Tuning an antibody Fv against a MIP18 family-like protein

The target is a MIP18 family-like domain-containing protein from Chloroflexota: MSLEATLREQILLRLVQVIDPETGVDVLRMQLVEDLEVDEATGTVSYRFRPSSPLCPLALSLATDIKHAIAGIPGVHQQHITVTNYVRAEDLTQIINQDEA

The starting Fv, with VH and VL each numbered sequentially: VH: EVQLQESGPSLVKPSQTLSLTCSVTGDSGSPGQWSWIRKFPGNKLEYMGYISYVGFTLYHPSLKSRISITRDTSKNQYYLQLNSVTTEDTATYYCARAVGQYWGQGTSVTVSS VL: DIVLTQSPATLSVTPGDSVSLSCRASQSTLSLWHWYQQKSHESPRLLIKYQPILVSGIPSRFSGSGSGTDFTLSINSVETEDFGMYFCQQVDFEIDTFGGGTKLEIK

Predicted starting complex, target first:
């Protein structure tokens, strides 16, 4: 079996590089990404985005940075994101799941 | 190249405060975290906590009532303060840069009367 | 809290043998895993970061594998400089956790 990183491992490696500017700590250690599920056959990635505060002023920009970091990985074709712990969770969920291509 | 070196007392009496310094050379701005880790007699490692490049801290739950990690960015130094030590705090103390690529040499601290 | 259990505690081998060191987590996490070597009177040395990535400068006889809660460090054809302590580390969301270590010693 090759020692090459799985799609899930590649995603985690990209996410450790996404920094929450409020803390200077990556989004994984800050628990901003939860319940990550990867269907490698279809390239479908599902997760919850949980801002550290319900009033986080950077929620949209962080959600966007996370989505873009994952989208840049070969083999990722679709993301399904649920926003939680945010005053505008339903609105942000709709916005961040809009297809861009 | 990043280099880290710990300094401080090698002997501390019970109930006193242990104060250690981590001096860093060769890195001046990368995002990251500076950590304190200790190794007990018997080769058990404990991750004590960290401070990020913007000053955010997180501590091991068993230590958070008596630990403080601080920094002086002008001196590129990171500090550990551990209050109310007991003999159970006898260990070799390391500073490290997460993800653990760079470690100091370690400093041995004995807590004894 | 996550507990990392390393086994065996001590592994006695002859140079040239191939060995596997086990690290088992009490629960699965999103974090990736690290492996360290520590020789007497030295600081820990990172071997594998974000398993399976081998750190630059580490010999290719070292490799990491595993998934879920079970992870393995393999050393193909142990050399005399490989004897020492080995630690796994899992980066927890709250705090990092180390395994208890495996001592690799000459038989």
């Amino acid at each position: 079996m090759s020692l090459e990183a799985t799609l899930r491992e590649q995603i985690l490696l990209r996410l450790v590089q996404v920094i929450d500017p409020e803390t200077g700590v990556d989004v994984l250690r800050m628990q901003l990404v939860e319940d990550l599920e990867v269907d490698e056959a279809t390239g479908t990635v599902s997760y919850r985005f949980r801002p550290s505060s319900p009033l986080c002023p950077l929620a949209l920009s962080l959600a966007t940075d996370i989505k873009h970091a994952i989208a840049g990985i070969p083999g990722v074709h679709q993301q399904h994101i649920t926003v939680t712990n945010y005053v505008r969770a339903e609105d942000l969920t709709q916005i961040i799941n809009q297809d861009e291509a | 190249e990043v280099q880290l070196q710990e300094s401080g007392p090698s002997l501390v009496k019970p109930s006193q405060t242990l104060s250690l310094t981590c001096s860093v050379t060769g890195d001046s701005g990368s995002p990251g975290q500076w950590s304190w880790i200790r190794k007990f007699p018997g080769n058990k490692l404990e991750y004590m906590g960290y401070i990020s490049y913007v000053g955010f801290t997180l501590y091991h739950p068993s230590l958070k009532s008596r630990i403080s990690i601080t920094r002086d960015t002008s001196k590129n130094q990171y500090y550990l303060q551990l209050n109310s030590v007991t003999t159970e705090d006898t260990a070799t103390y390391y500073c490290a840069r997460a993800v653990g690529q760079y470690w100091g040499q370690g400093t041995s601290v004995t807590v004894s009367s | 809290d996550i507990v990392l259990t390393q086994s065996p505690a001590t592994l006695s081998v002859t140079p040239g043998d191939s060995v596997s060191l086990s690290c088992r987590a009490s629960q699965s996490t999103l974090s990736l895993w690290h492996w360290y070597q520590q020789k007497s009177h030295e600081s820990p040395r990172l071997l594998i970061k974000y398993q399976p990535i081998l750190v630059s400068g580490i010999p290719s006889r070292f490799s990491g594998s595993g998934s879920g809660t079970d992870f393995t460090l393999s050393i193909n054809s142990v050399e005399t400089e490989d004897f020492g302590m080995y630690f796994c580390q899992q980066v927890d969301f709250e705090i990092d956790t180390f395994g208890g270590g495996t001592k690799l010693e000459i038989k």

All structures and binding effects here are computed, not measured.

Compare the VL F93G variant with the starting design: which is predicted to bind more tightly? Prediction: the variant, which becomes the working design. In CDR-L3, F93 rests against target Q31, while glycine only brushes target R29 and Q31. Less contact does not explain the gain, though the loop may benefit from less bulk or a freer backbone.

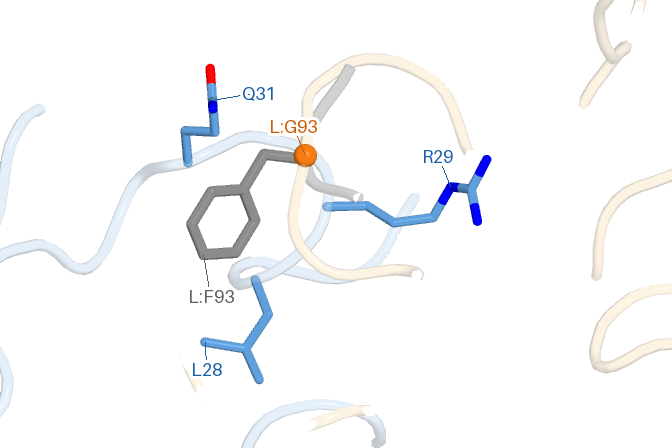
VL F93G beside target L28, R29 and Q31, with the old side chain gray, the new one orange and target residues blue. Throughout, dashed lines are the polar contacts of just the one model drawn; a bond that most other predictions lack is treated as absent in the text.

Would VL S31T be preferred over the working design? Prediction: no, they look equivalent, and serine stays. This CDR-L1 serine grazes target R8 and L12, and threonine grazes only L12. Elsewhere, VL E94 settles against target Q31, to no evident benefit.

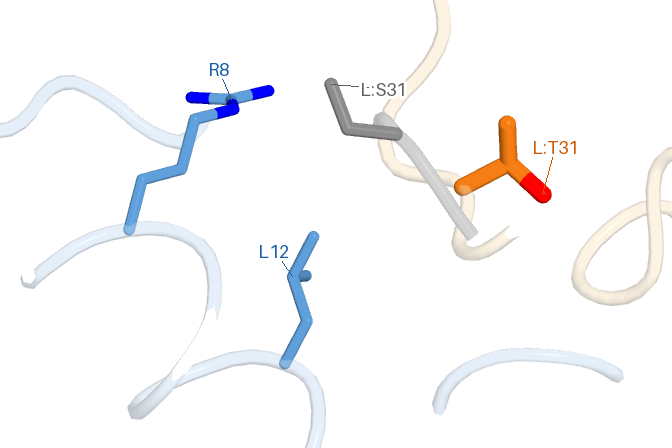
VL S31T with target R8 and L12.

Does VH F56S lose or gain predicted affinity? Prediction: it loses a great deal. The CDR-H2 phenylalanine lies against target T23, V25 and M30, and with serine the Fv has no reliable placement. A small polar side chain probably cannot cover this largely nonpolar patch.

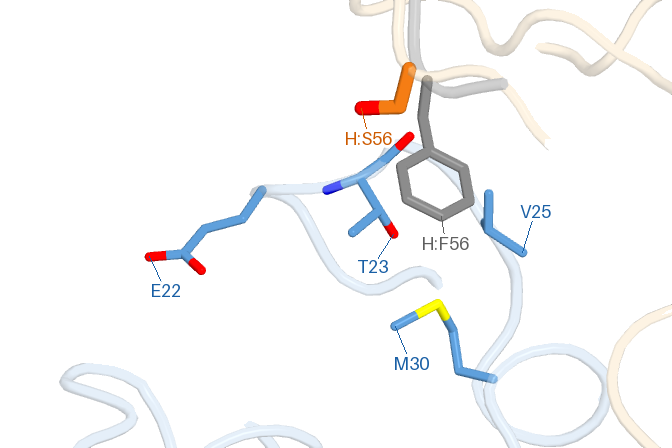
VH F56S with target E22, T23, V25 and M30.

Might VH Y50Q + VH S52F be expected to bind more poorly? Prediction: yes, far more poorly. In CDR-H2, Y50 presses on target V25 and R29, and S52 hydrogen bonds to the backbone of target T23. The variant's position on the target is uncertain. Glutamine gives up the ring and phenylalanine cannot make that bond, so either mutation could be responsible.

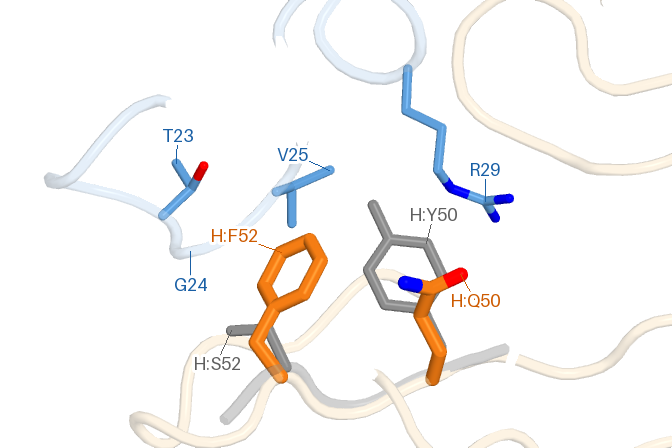
VH Y50Q + VH S52F laid onto the working design's pose, with target T23, G24, V25 and R29.

Does VH Y50W + VH F56I affect modelled binding? Prediction: it seems to, and binding weakens sharply. The original rings share target V25, with Y50 also meeting target R29 and F56 meeting target T23 and M30. Their replacements yield no dependable complex. Both are hydrophobic, which suggests that shape matters too, at one position or both.

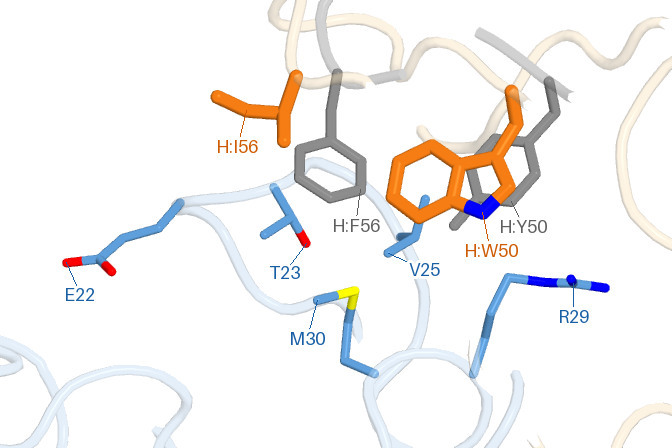
VH Y50W + VH F56I with target E22, T23, V25, R29 and M30.

Between VH Y50P and the working design, which is expected to bind more tightly? Prediction: the working design. Proline gives up tyrosine's packing against target V25 and only skims target R29. VH L58 now leans on R29 and VL E94 gains a backbone hydrogen bond with it, but VH Q33 loses its hydrogen bond to R29 and VH V54 its contact with target G24. The new contacts apparently cannot replace the ring.

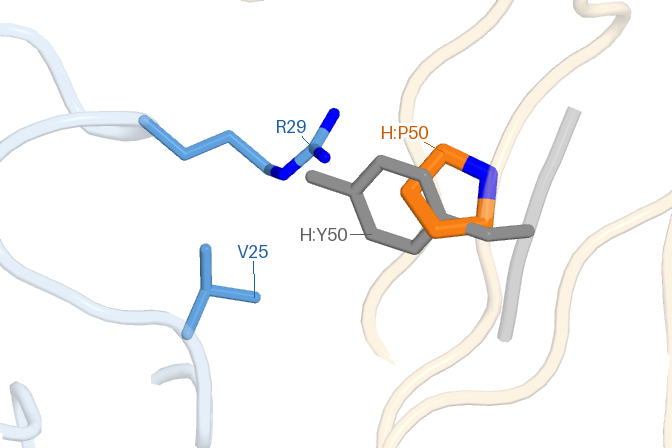
VH Y50P with target V25 and R29.

Would VL Y50R + VL E94R be the better choice for engaging the target? Prediction: no, the working design binds better. Arginine at VL 50, in CDR-L2, still meets target L13 and V16, while arginine at VL 94 rests on target Q31, which glutamate hardly reaches. A charge may suit that hydrophobic helix face less well than tyrosine does, but the two effects cannot be separated.

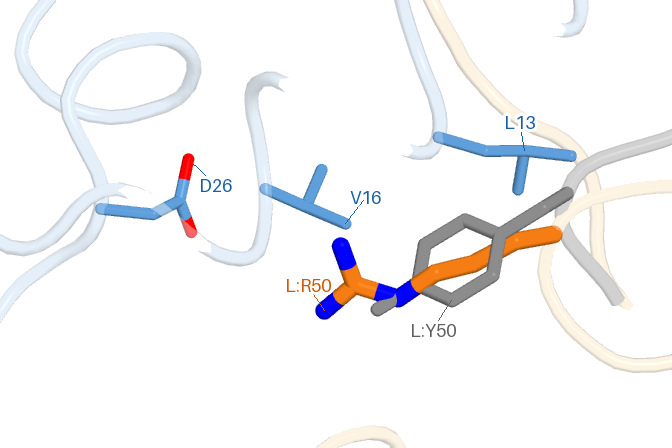
VL Y50R with target L13, V16 and D26.

Is VL L32F expected to gain or lose affinity? Prediction: it loses affinity. The CDR-L1 leucine nestles against target L12, V16 and L28. Phenylalanine keeps these partners and adds target L13, so contacts alone do not explain the loss. Perhaps the rigid ring fits this patch less comfortably.

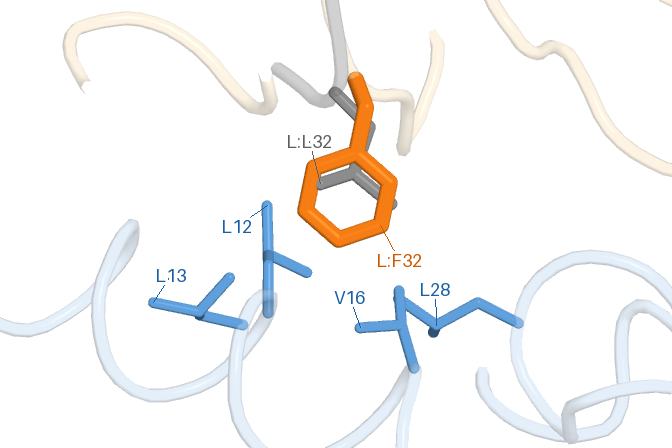
VL L32F with target L12, L13, V16 and L28.

Should we expect poorer binding from VH Y53F + VL Y50E? Prediction: yes, much poorer. VH Y53, in CDR-H2, covers target G24, and VL Y50 covers target L13 and V16. The variant cannot be placed with confidence. A carboxylate beside those nonpolar side chains is plausibly costly, though the hydroxyl missing from VH 53 may also matter.

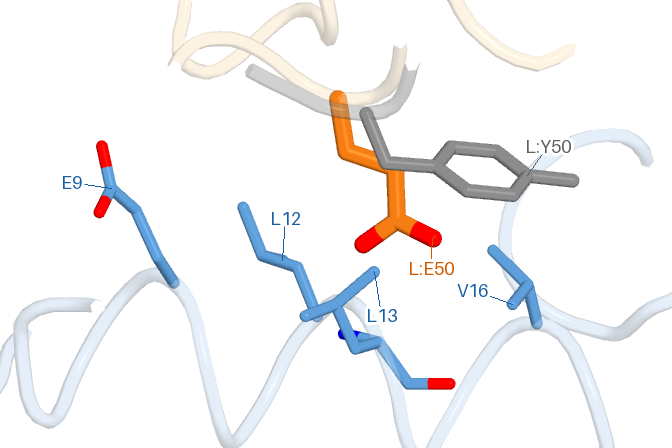
VL Y50E laid onto the working design's pose, with target E9, L12, L13 and V16.

Does VL L32E + VL I53V change how the Fv is predicted to bind? Prediction: yes, binding weakens greatly. VL L32 contacts target L12, V16 and L28, and VL I53, in CDR-L2, contacts target L13. No trustworthy pose emerges after the mutations. Burying a charge among leucines is a likely penalty, and the shorter valine may add to it.

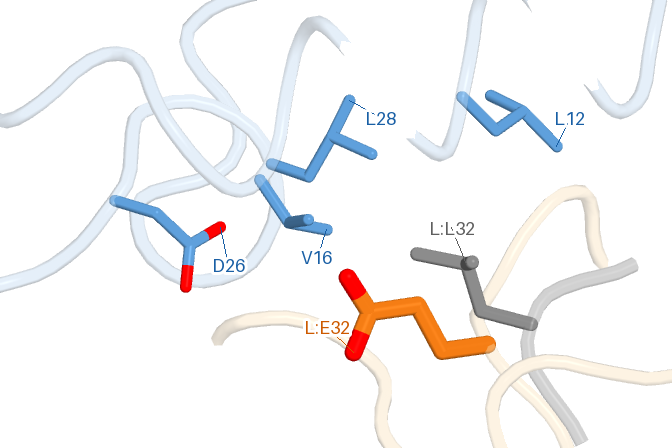
VL L32E laid onto the working design's pose, with target L12, V16, D26 and L28.

Set VL S31L beside the working design: which should bind more tightly? Prediction: neither, so serine is kept. Its glancing contacts with target R8 and L12 give way to a leucine with no consistent partner. Together with the threonine result, this suggests that the side chain contributes little.

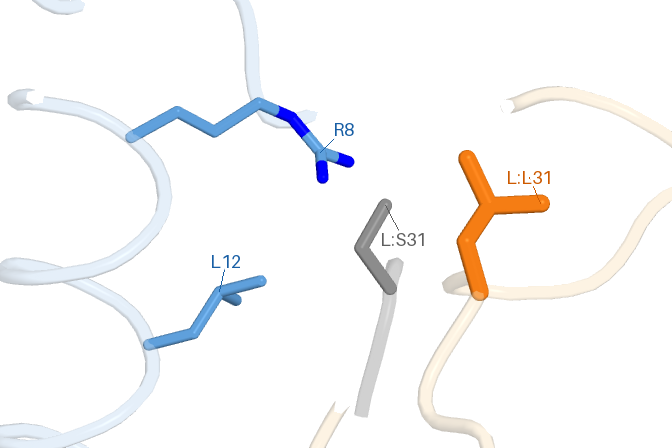
VL S31L with target R8 and L12.

Would VH V54A be favored over the working design? Prediction: no, it binds less well. The CDR-H2 valine sits against target T23 and G24, whereas alanine only grazes them and target E22. VH F56 also loses contact with target V25, so valine may both fill space and help seat its neighbor.

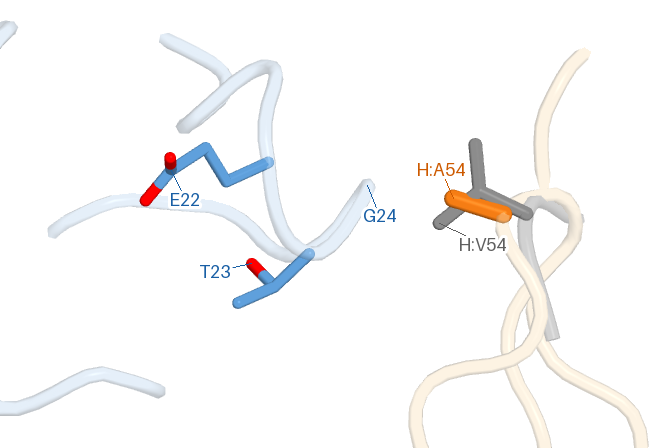
VH V54A with target E22, T23 and G24.

Does predicted affinity rise or fall with VH V99R + VL E94P? Prediction: it rises, and both mutations join the working design. In CDR-H3, V99 has no lasting contact, but arginine forms a salt bridge with target D26 and lies against target R29, despite their like charges. Proline at VL 94 turns a faint contact with target Q31 into real packing, and framework residue VH Y47 now meets target R29. The salt bridge is an appealing explanation, but neither mutation is tested alone.

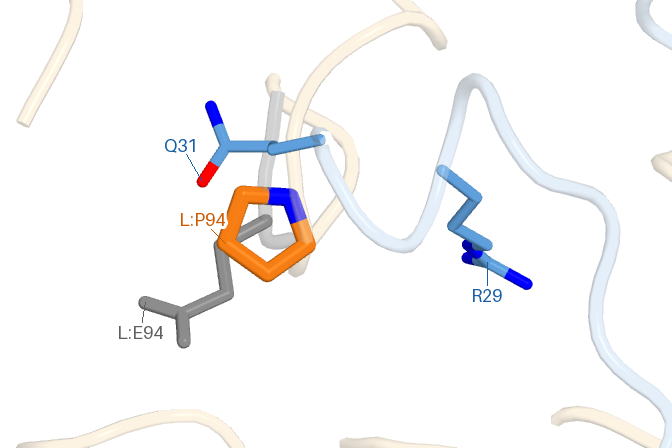
VL E94P with target R29 and Q31.

Might VL L32A + VL P94L be expected to weaken binding? Prediction: yes, severely. In the updated working design, VL L32 touches target L12 and L28, and VL P94 touches target Q31. The variant finds no convincing position. Alanine may be too short to reach the leucines, losing proline may loosen CDR-L3, or both.

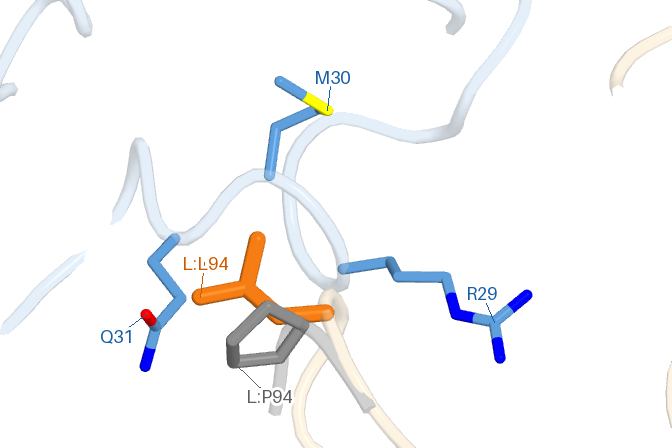
VL P94L laid onto the working design's pose, with target R29, M30 and Q31.

Does VL L30F make a difference to modelled binding? Prediction: it seems to, and binding improves, so the mutation is carried forward. The CDR-L1 leucine reaches only target L12. Phenylalanine spans target L12 and L28 and gains a backbone hydrogen bond with target R8. VL D92 gains one with target Q31, while VH Q33 and VH Y47 stop packing against target R29. Broader hydrophobic coverage and the new bonds presumably outweigh those losses.

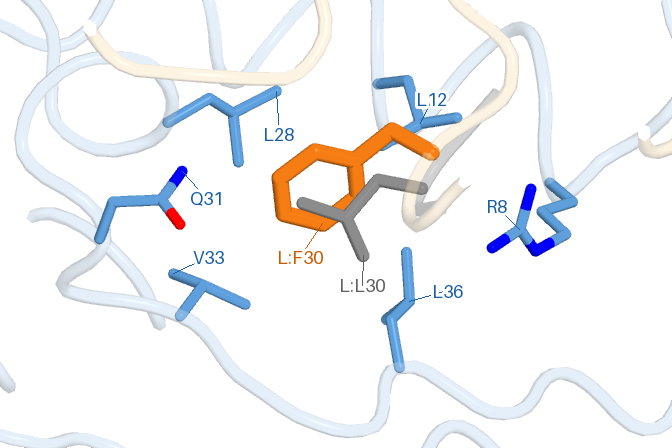
VL L30F with target R8, L12, L28, Q31, V33 and L36.

Compare VH Y53F + VH F56Y with the working design: which is predicted to bind more tightly? Prediction: the working design, by a wide margin. Phenylalanine at VH 53 loses tyrosine's hold on target G24, while tyrosine at VH 56 retains target T23, V25 and M30. The bond between VL D92 and target Q31 also disappears. Both variants containing VH Y53F fare badly, but neither isolates it, and a new hydroxyl beside target V25 and M30 could carry its own cost.

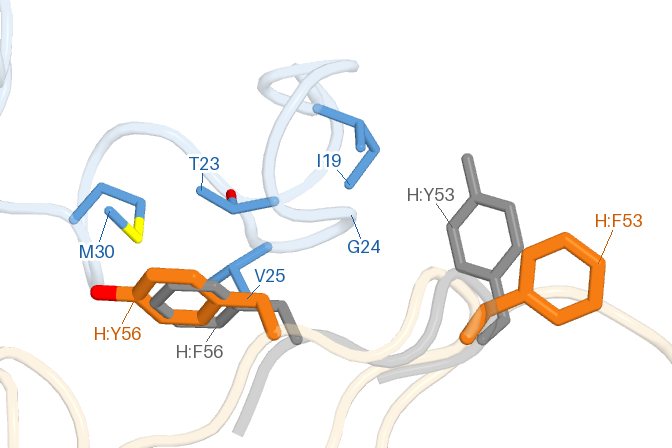
VH Y53F + VH F56Y with target I19, T23, G24, V25 and M30.

The best design overall carries VH V99R + VL L30F + VL F93G + VL E94P. It is predicted to bind far better than the starting design, with moderate confidence in the modelled interface.

Its sequence: VH: EVQLQESGPSLVKPSQTLSLTCSVTGDSGSPGQWSWIRKFPGNKLEYMGYISYVGFTLYHPSLKSRISITRDTSKNQYYLQLNSVTTEDTATYYCARARGQYWGQGTSVTVSS VL: DIVLTQSPATLSVTPGDSVSLSCRASQSTFSLWHWYQQKSHESPRLLIKYQPILVSGIPSRFSGSGSGTDFTLSINSVETEDFGMYFCQQVDGPIDTFGGGTKLEIK

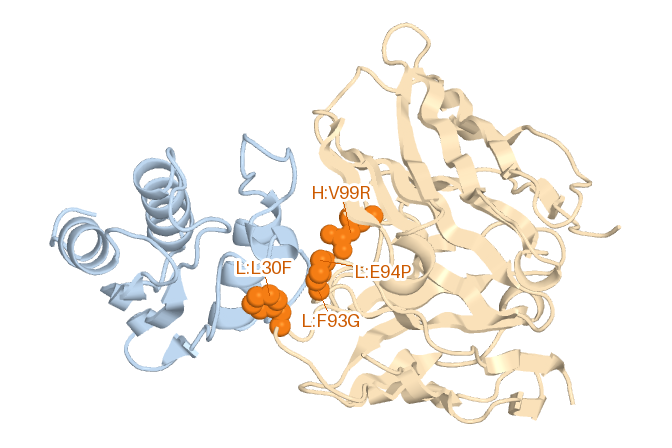
The whole final complex, with the target pale blue, the Fv pale orange and side chains that differ from the start as orange spheres.

So what does this target want from a binder? Around target T23, G24, V25, R29 and M30, the predictions favor a closely fitted CDR-H2. Single mutations support keeping VH Y50, V54 and F56 over the smaller residues tried. Paired mutations suggest, less directly, keeping VH S52 for its hydrogen bond and VH Y53 against target G24.

On the hydrophobic surface formed by target L12, L13, V16 and L28, they favor uncharged side chains of suitable size: aromatic rings at VL 30 and 50, leucine at VL 32 and, tentatively, isoleucine at VL 53. Bigger is not always better, since the same leucine-to-phenylalanine swap helps at VL 30 and hurts at VL 32.

At the polar sites, the best model pairs VH R99 with target D26 and VL D96 with target R29, and places a compact VL G93 and P94 near target Q31. VL 31 tolerates both substitutions tried. The predictions argue against shrinking or reshaping the CDR-H2 contacts and, on the evidence of paired mutations, against putting charges on the target's hydrophobic face.